Scientist: The target is a DUF1905 domain-containing protein from Parasphingorhabdus: MSNHAYMITNELWTWTSENRRGNYHFLSVPDDIEKEIRTHAAVRRLELGLPTKRGWGAVKVEATIGKTVWQTSMFPGIDENAYVLPVKASVRKAEGIVVGNKVSCKLELL

The starting minibinder is: GDDDDDDDEPITPEMLTEIKQALIDIARKLGKSREWVREQLEEIRGMSGDDARIFLALLKRYELKLEEDD

Modelled complex:
């Protein structure tokens, strides 16, 4: 088993940036899952001989909702320590999900 | 992009400049060093253009939140 998978289930929510007129959609990553993913990423970097010091803390992941798989990052969110996973429009259209839906998403560390 | 590959386009020089400036401004408000800024910038390596746009948007929001808490 070459990679560990994490499952989250949360409500899809939206945020509109004031300056860019961008409309973004996120799933919040629960604290316990976020900590596990970040720990796994730190161990992997150590095993690969990469710098262990992290910048802002963005973590590259492969995400799966339903049958749709894509690559993105989970980012430290706007709120206290809550990480967010962006769910781009092509994924939302393919899976028929909208704001307010509870969405199950598999995350695998890249 | 809302419907395309998020890995097709790299970070533009303009976006990199905006991200760097946002990090510098945040560093000033938090009392962080130039080395701290460099550490944050290492996140940009390998980041898609779509991820960079999200990162910049979140940085700008965080900067505003710091101003609100003052």
């Amino acid at each position: 088993m070459s990679n560990h998978a994490y499952m989250i289930t949360n409500e899809l929510w939206t945020w509109t940036s004031e300056n860019r007129r961008g409309n973004y959609h996120f799933l919040s990553v629960p604290d316990d899952i976020e900590k596990e993913i970040r720990t796994h990423a730190a161990v992997r970097r150590l095993e690969l001989g990469l710098p262990t010091k992290r910048g802002w803390g963005a973590v590259k992941v492969e995400a799966t909702i339903g049958k749709t798989v894509w690559q993105t990052s989970m980012f430290p969110g706007i709120d206290e320590n809550a990480y967010v996973l962006p769910v781009k429009a092509s994924v939302r259209k393919a899976e028929g999900i909208v704001v307010g839906n509870k969405v199950s998403c598999k995350l695998e560390l890249l | 992009g809302d419907d395309d590959d998020d890995d097709d386009e790299p970070i533009t020089p303009e976006m990199l400049t905006e991200i760097k400036q946002a990090l510098i401004d945040i560093a000033r408000k938090l009392g962080k060093s130039r080395e701290w800024v460099r550490e944050q910038l290492e996140e940009i390596r390998g980041m898609s253009g779509d991820d960079a746009r999200i990162f910049l948007a979140l940085l700008k929001r965080y900067e505003l939140k710091l101003e609100e808490d003052d």

Where do they meet?

Colleague: All structures and binding effects here are predictions, not measurements. The binder's third helix lies across target W15, Y24, F26 and F75. Its second helix meets the target loop from K53 to A58, whose W56 touches all three binder helices.

Scientist: What does I54L/A57P/L59E do to the binder?

Colleague: It comes out far behind in the prediction, with no reliable placement. All three third-helix positions originally touch target aromatics. Proline may disrupt the helix, and glutamate puts charge beside target W56, but their effects cannot be separated.

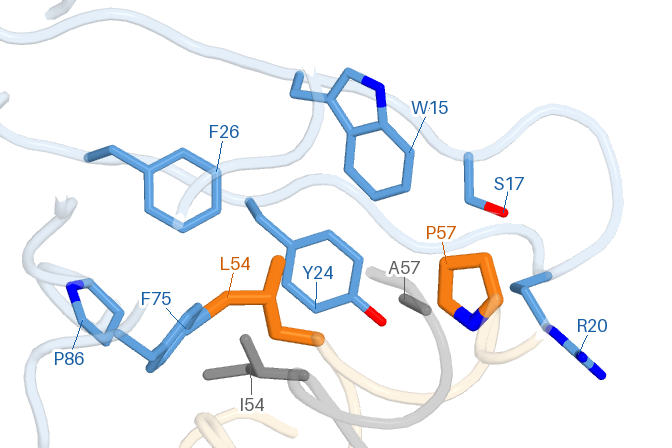
I54L and A57P near target W15, Y24, F26 and F75, with old side chains gray, new ones orange and target residues blue. Throughout, dashed lines are the polar contacts of just the one model drawn; the text goes by what most predictions agree on, which may be fewer bonds.

Scientist: And E43L/D51L/F55M?

Colleague: It scores level with the start, which stays. Binder position 43 loses its hydrogen bonds to the target's G55, G57 and A58 backbone. Position 51 trades a bond to target S73 for contact with T72, while M55 retains target W56 and F75. Losses and gains may cancel.

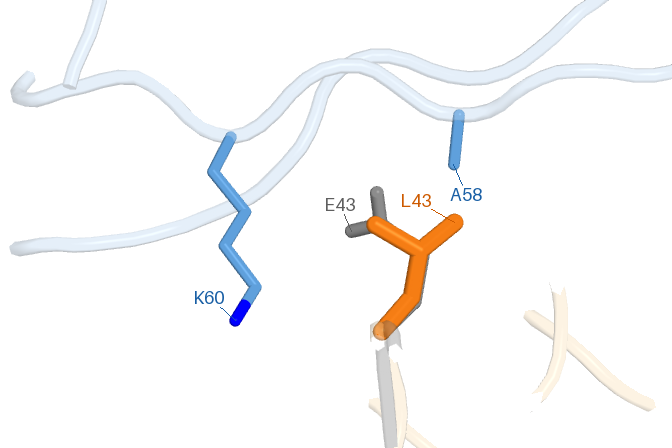
E43L near target A58 and K60, with the old binder overlaid on the new pose.

Scientist: What about D2N/D3G/A57M?

Colleague: A predicted loss. Binder M57 reaches target F26, but the pose shifts: the binder's N-terminal tail settles near target N23 and Y24, and its L23 leaves target W56. No one mutation can be blamed.

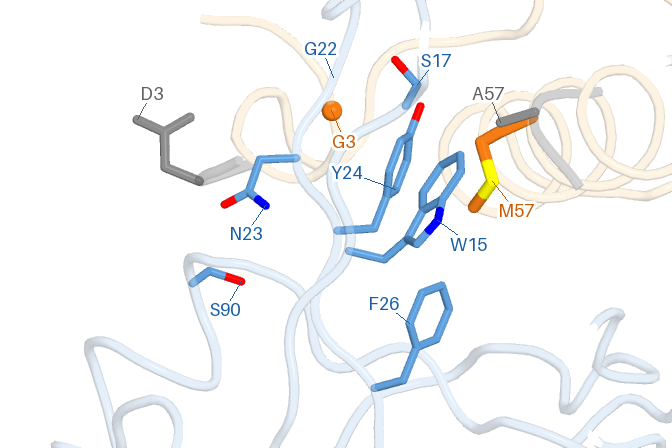
A57M and D3G near target W15, N23, Y24 and F26.

Scientist: How does Q40K/E43L/L58M fare?

Colleague: It is much less likely to bind, by the model, and finds no dependable pose. Binder Q40 and E43 both hydrogen-bond to the target loop's backbone, and L58 fits against target W15, F75 and I78, so both patches are altered.

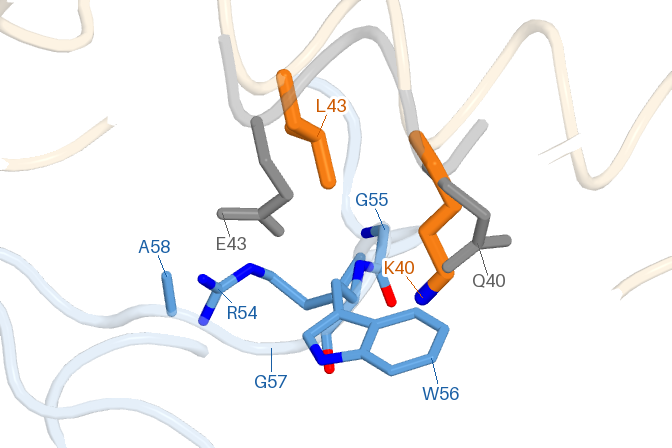
E43L and Q40K overlaid on the earlier pose, beside target R54 to A58.

Scientist: And E43L alone?

Colleague: A large predicted loss, with the placement uncertain. Leucine cannot accept hydrogen bonds from the target backbone as glutamate can. Its earlier tolerance alongside D51L/F55M suggests those mutations compensate.

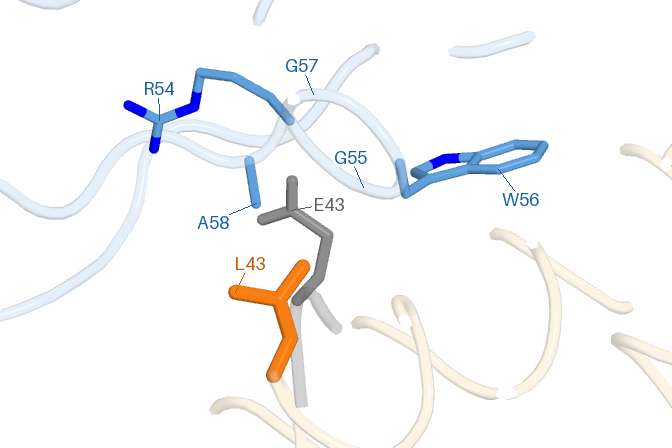
E43L beside target R54 to A58.

Scientist: What happens with D3L/F55W/A57L?

Colleague: It scores far below the start, without a convincing pose. Binder F55 sits against target W56 and F75, and A57 against W15 and Y24. Larger side chains may crowd those spots, though the tail changes too.

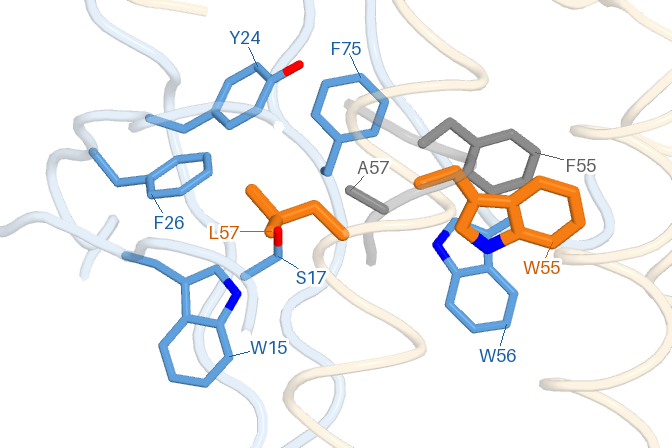
A57L and F55W near target W15, Y24, W56 and F75.

Scientist: Y62D?

Colleague: It falls behind in the prediction and has no trustworthy pose. The binder's tyrosine rests against target W56, and a short, charged aspartate is probably poor cover for that ring.

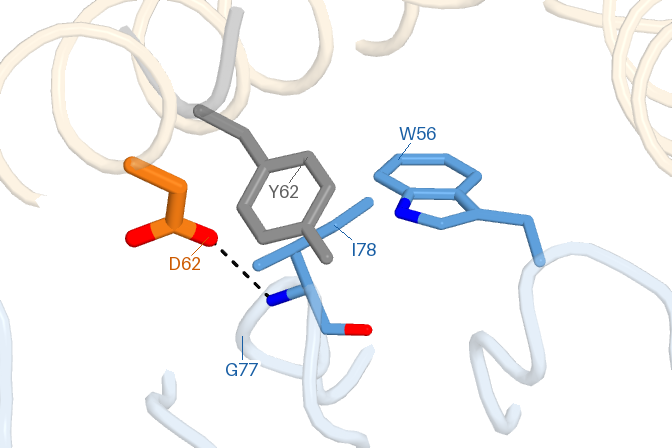
Y62D near target W56, G77 and I78.

Scientist: What of D2E/E18F/E43K?

Colleague: The predicted loss is large, and the model cannot place it reliably. Binder D2 and E18 have no stable target contacts to lose. That points tentatively to E43K, since lysine cannot replace glutamate as a hydrogen-bond acceptor.

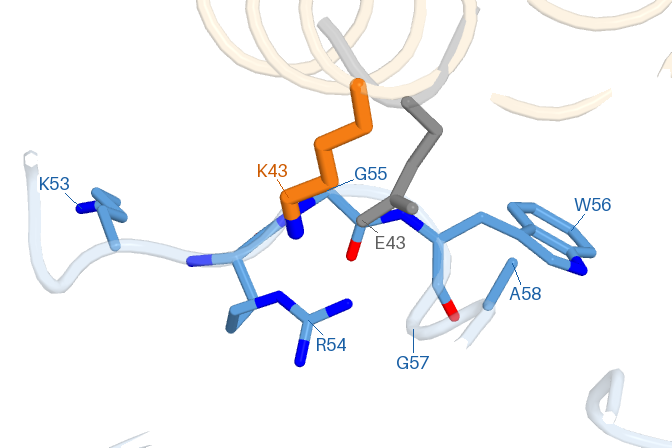
E43K overlaid on the earlier pose, beside target K53 to A58.

Scientist: How about D3E/R53N/A57D?

Colleague: It comes out ahead in the prediction and becomes the best design so far. Binder D57 keeps alanine's contacts with target W15 and Y24, adding hydrogen bonds to S17 and Y24 and a salt bridge to R21. Binder N53 bonds to target R21 and Y24, where arginine only brushed Y24. E3 stays unengaged. This polar network plausibly explains the gain, though credit is shared.

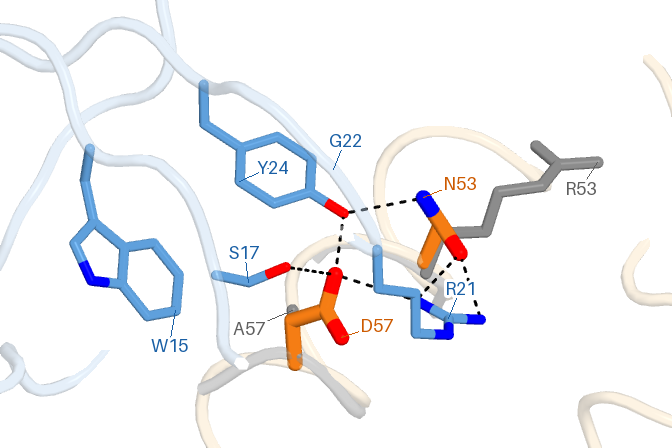
A57D and R53N near target W15, S17, R21 and Y24.

Scientist: Building on that, D6R/E39G/D57A?

Colleague: It scores below the best design so far. Alanine at binder 57 gives up the polar bonds to target S17, R21 and Y24. That supports the aspartate's value, although G39 may also destabilize the binder's second helix.

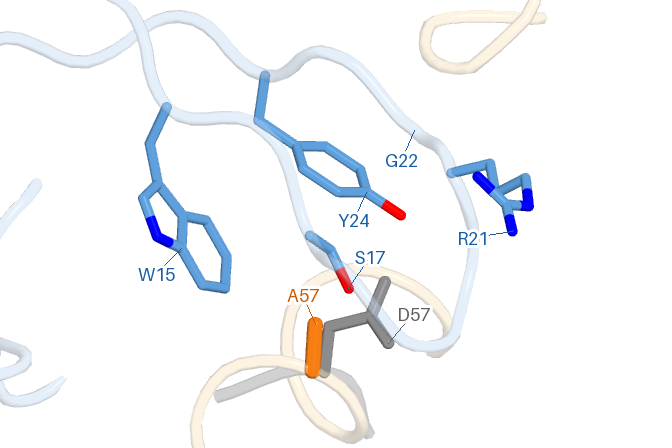
D57A near target W15, S17, R21 and Y24.

Scientist: And M47E/L58K/L59F?

Colleague: Binding is far less likely, by the model, and no clear pose emerges. Lysine brings charge where binder L58 meets hydrophobic target W15, F75 and I78, which could be costly. The extra bulk at 59, beside target W56, or the charge at 47 may contribute.

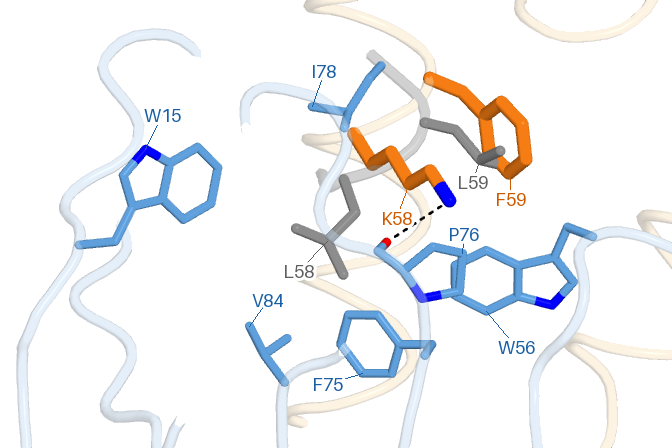
L58K and L59F near target W15, W56, F75 and I78.

Scientist: What does E43R/F55L/K65E give?

Colleague: A predicted loss. In the best design so far, binder E43 forms a salt bridge with target R54. Arginine still reaches the loop but sits near the target's similarly charged R45. Binder L55 keeps target F75 but loses W56, while position 65 remains marginal. Repulsion and reduced packing could both matter.

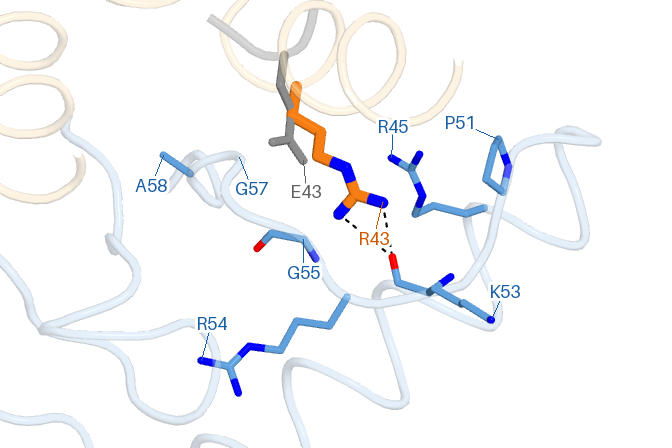
E43R near target R45, K53 and R54.

Scientist: D50L?

Colleague: It scores above the best design so far and replaces it. The binder's aspartate has no steady partner, whereas leucine lies against target Y24 and K88. A ring and lysine's hydrocarbon stem both offer nonpolar surface, so leucine probably extends the hydrophobic patch.

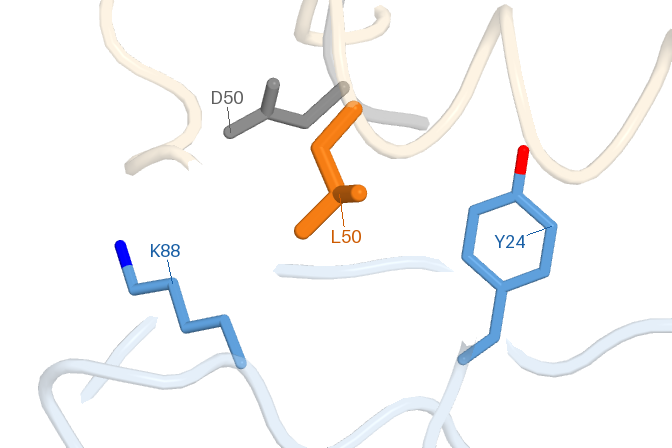
D50L beside target Y24 and K88.

Scientist: With that included, D6G/G46T/F55E?

Colleague: This candidate comes out behind in the prediction. Binder T46 gains a hydrogen bond to target K60, but G6 loses one to S90. Binder E55 loses target W56, and E43 loses some hold on that loop. Charge in the aromatic pocket is a plausible cause.

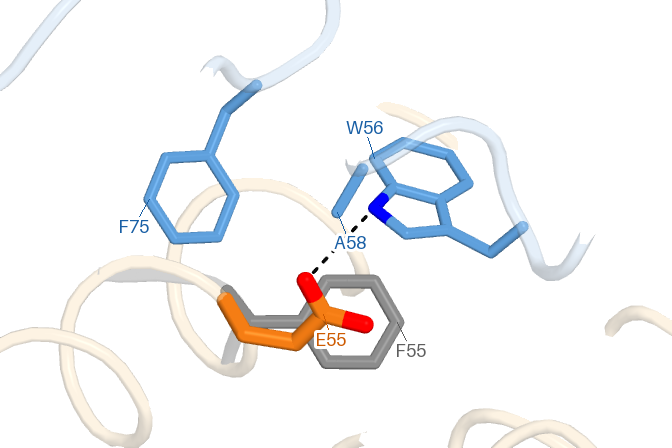
F55E near target W56, A58 and F75.

Scientist: What about I54V?

Colleague: The prediction is essentially unchanged, so isoleucine stays. Valine touches the same target residues, Y24, F26, F75 and P86, suggesting that a slightly smaller branched side chain suffices.

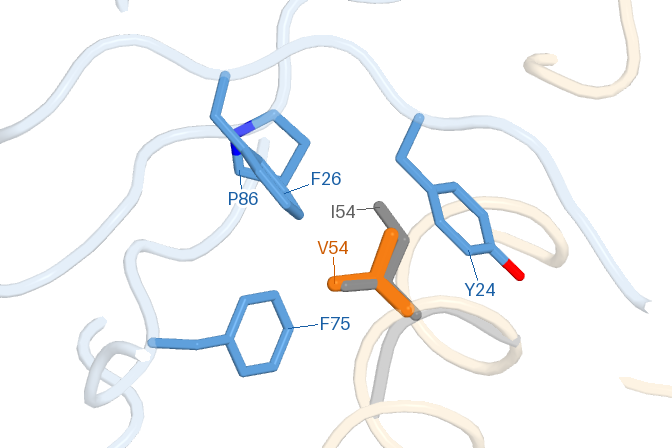
I54V among target Y24, F26, F75 and P86.

Scientist: And L56V?

Colleague: A predicted gain, and it is carried forward. Binder L56 only grazes target R21, and valine has no steady partner. Elsewhere the binder's tail gains bonds to target A89, S90 and R92, while binder W36 and D51 lose contacts. The local contacts do not explain the gain.

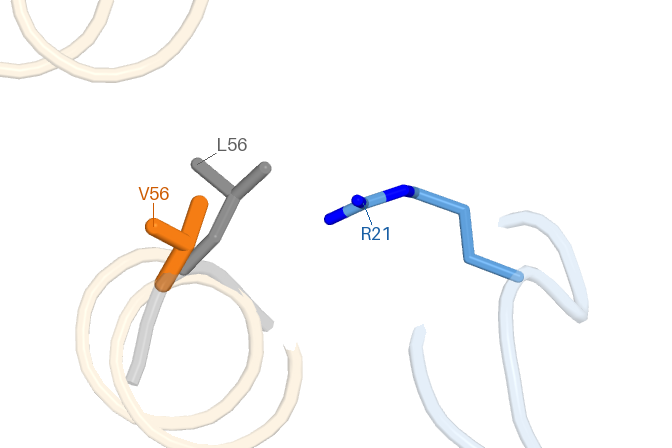
L56V near target R21.

Scientist: How does Q40S/V56L/L64R do?

Colleague: It is more likely to bind, by the model, and becomes the best design so far. Binder S40 keeps glutamine's hydrogen bond to the target W56 backbone, and binder I26 and W36 regain contact with W56, perhaps because serine leaves room. Binder R64 forms a salt bridge with target E18, which leucine only skimmed. The restored L56 stays unengaged, so valine is evidently dispensable here. Neither Q40S nor L64R is isolated.

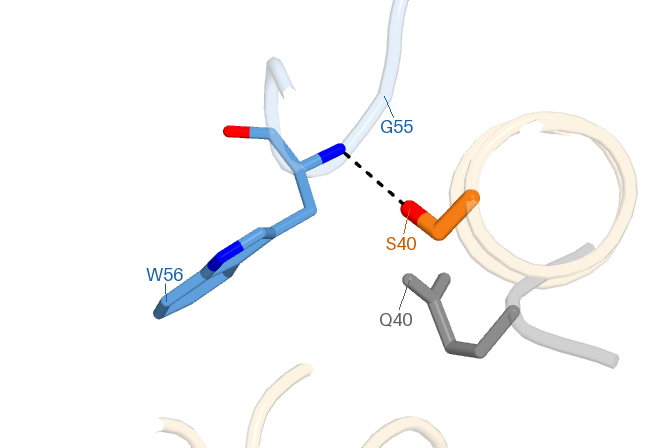
Q40S beside target G55 and W56.

Scientist: And D7E/I54V/R61K?

Colleague: It scores about even and is not kept. Binder K61 preserves arginine's contact with target W15 and salt bridge to D79, and V54 retains its neighbors. Binder E7 adds hydrogen bonds to target A89 and S90, without a net predicted benefit.

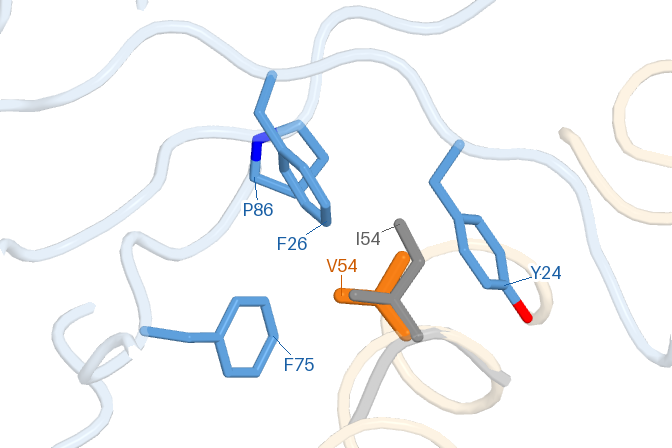
I54V surrounded by target Y24, F26, F75 and P86.

Scientist: Which design is best overall?

Colleague: The one carrying D3E/Q40S/D50L/R53N/A57D/L64R. It comes out far ahead of the start in the prediction, with a confidently modelled interface: GDEDDDDDEPITPEMLTEIKQALIDIARKLGKSREWVRESLEEIRGMSGLDANIFLDLLKRYERKLEEDD

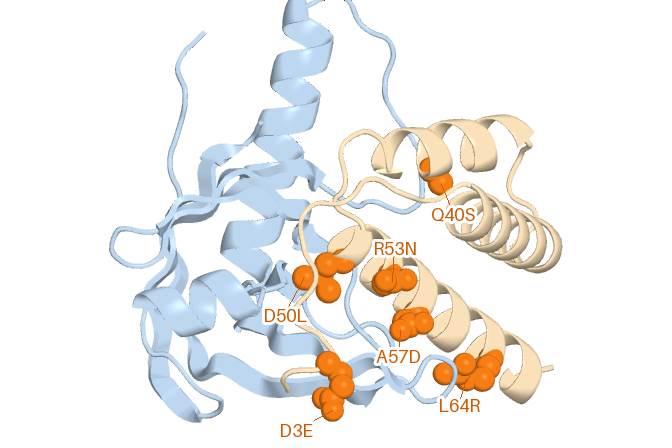
The final complex, with the target pale blue, the binder pale orange and side chains differing from the start as orange spheres.

Scientist: So what does this target want from a binder?

Colleague: The predictions favor a hydrophobic center with matched polar edges. Binder L50, I54 or V54, F55 and L58 cover the target surface formed by W15, Y24, F26 and F75. Binder I26, W36, F55, L59 and Y62 surround target W56.

The target's W56 to A58 backbone suits hydrogen-bonding side chains, with glutamate at binder 43 and serine or glutamine at 40. At the edges, the favored combinations place aspartate at 57 against target S17 and Y24, asparagine at 53, arginine or lysine at 61 opposite target D79, and arginine at 64 opposite target E18.

They disfavor aspartate at binder 62 and leucine at 43 on its own. With less certainty, because those mutations come in groups, avoid positive charge at 43, charge at 55, 58 or 59, and proline or bulky hydrophobic side chains at 57. Extra tail contacts do not reliably bring a predicted gain.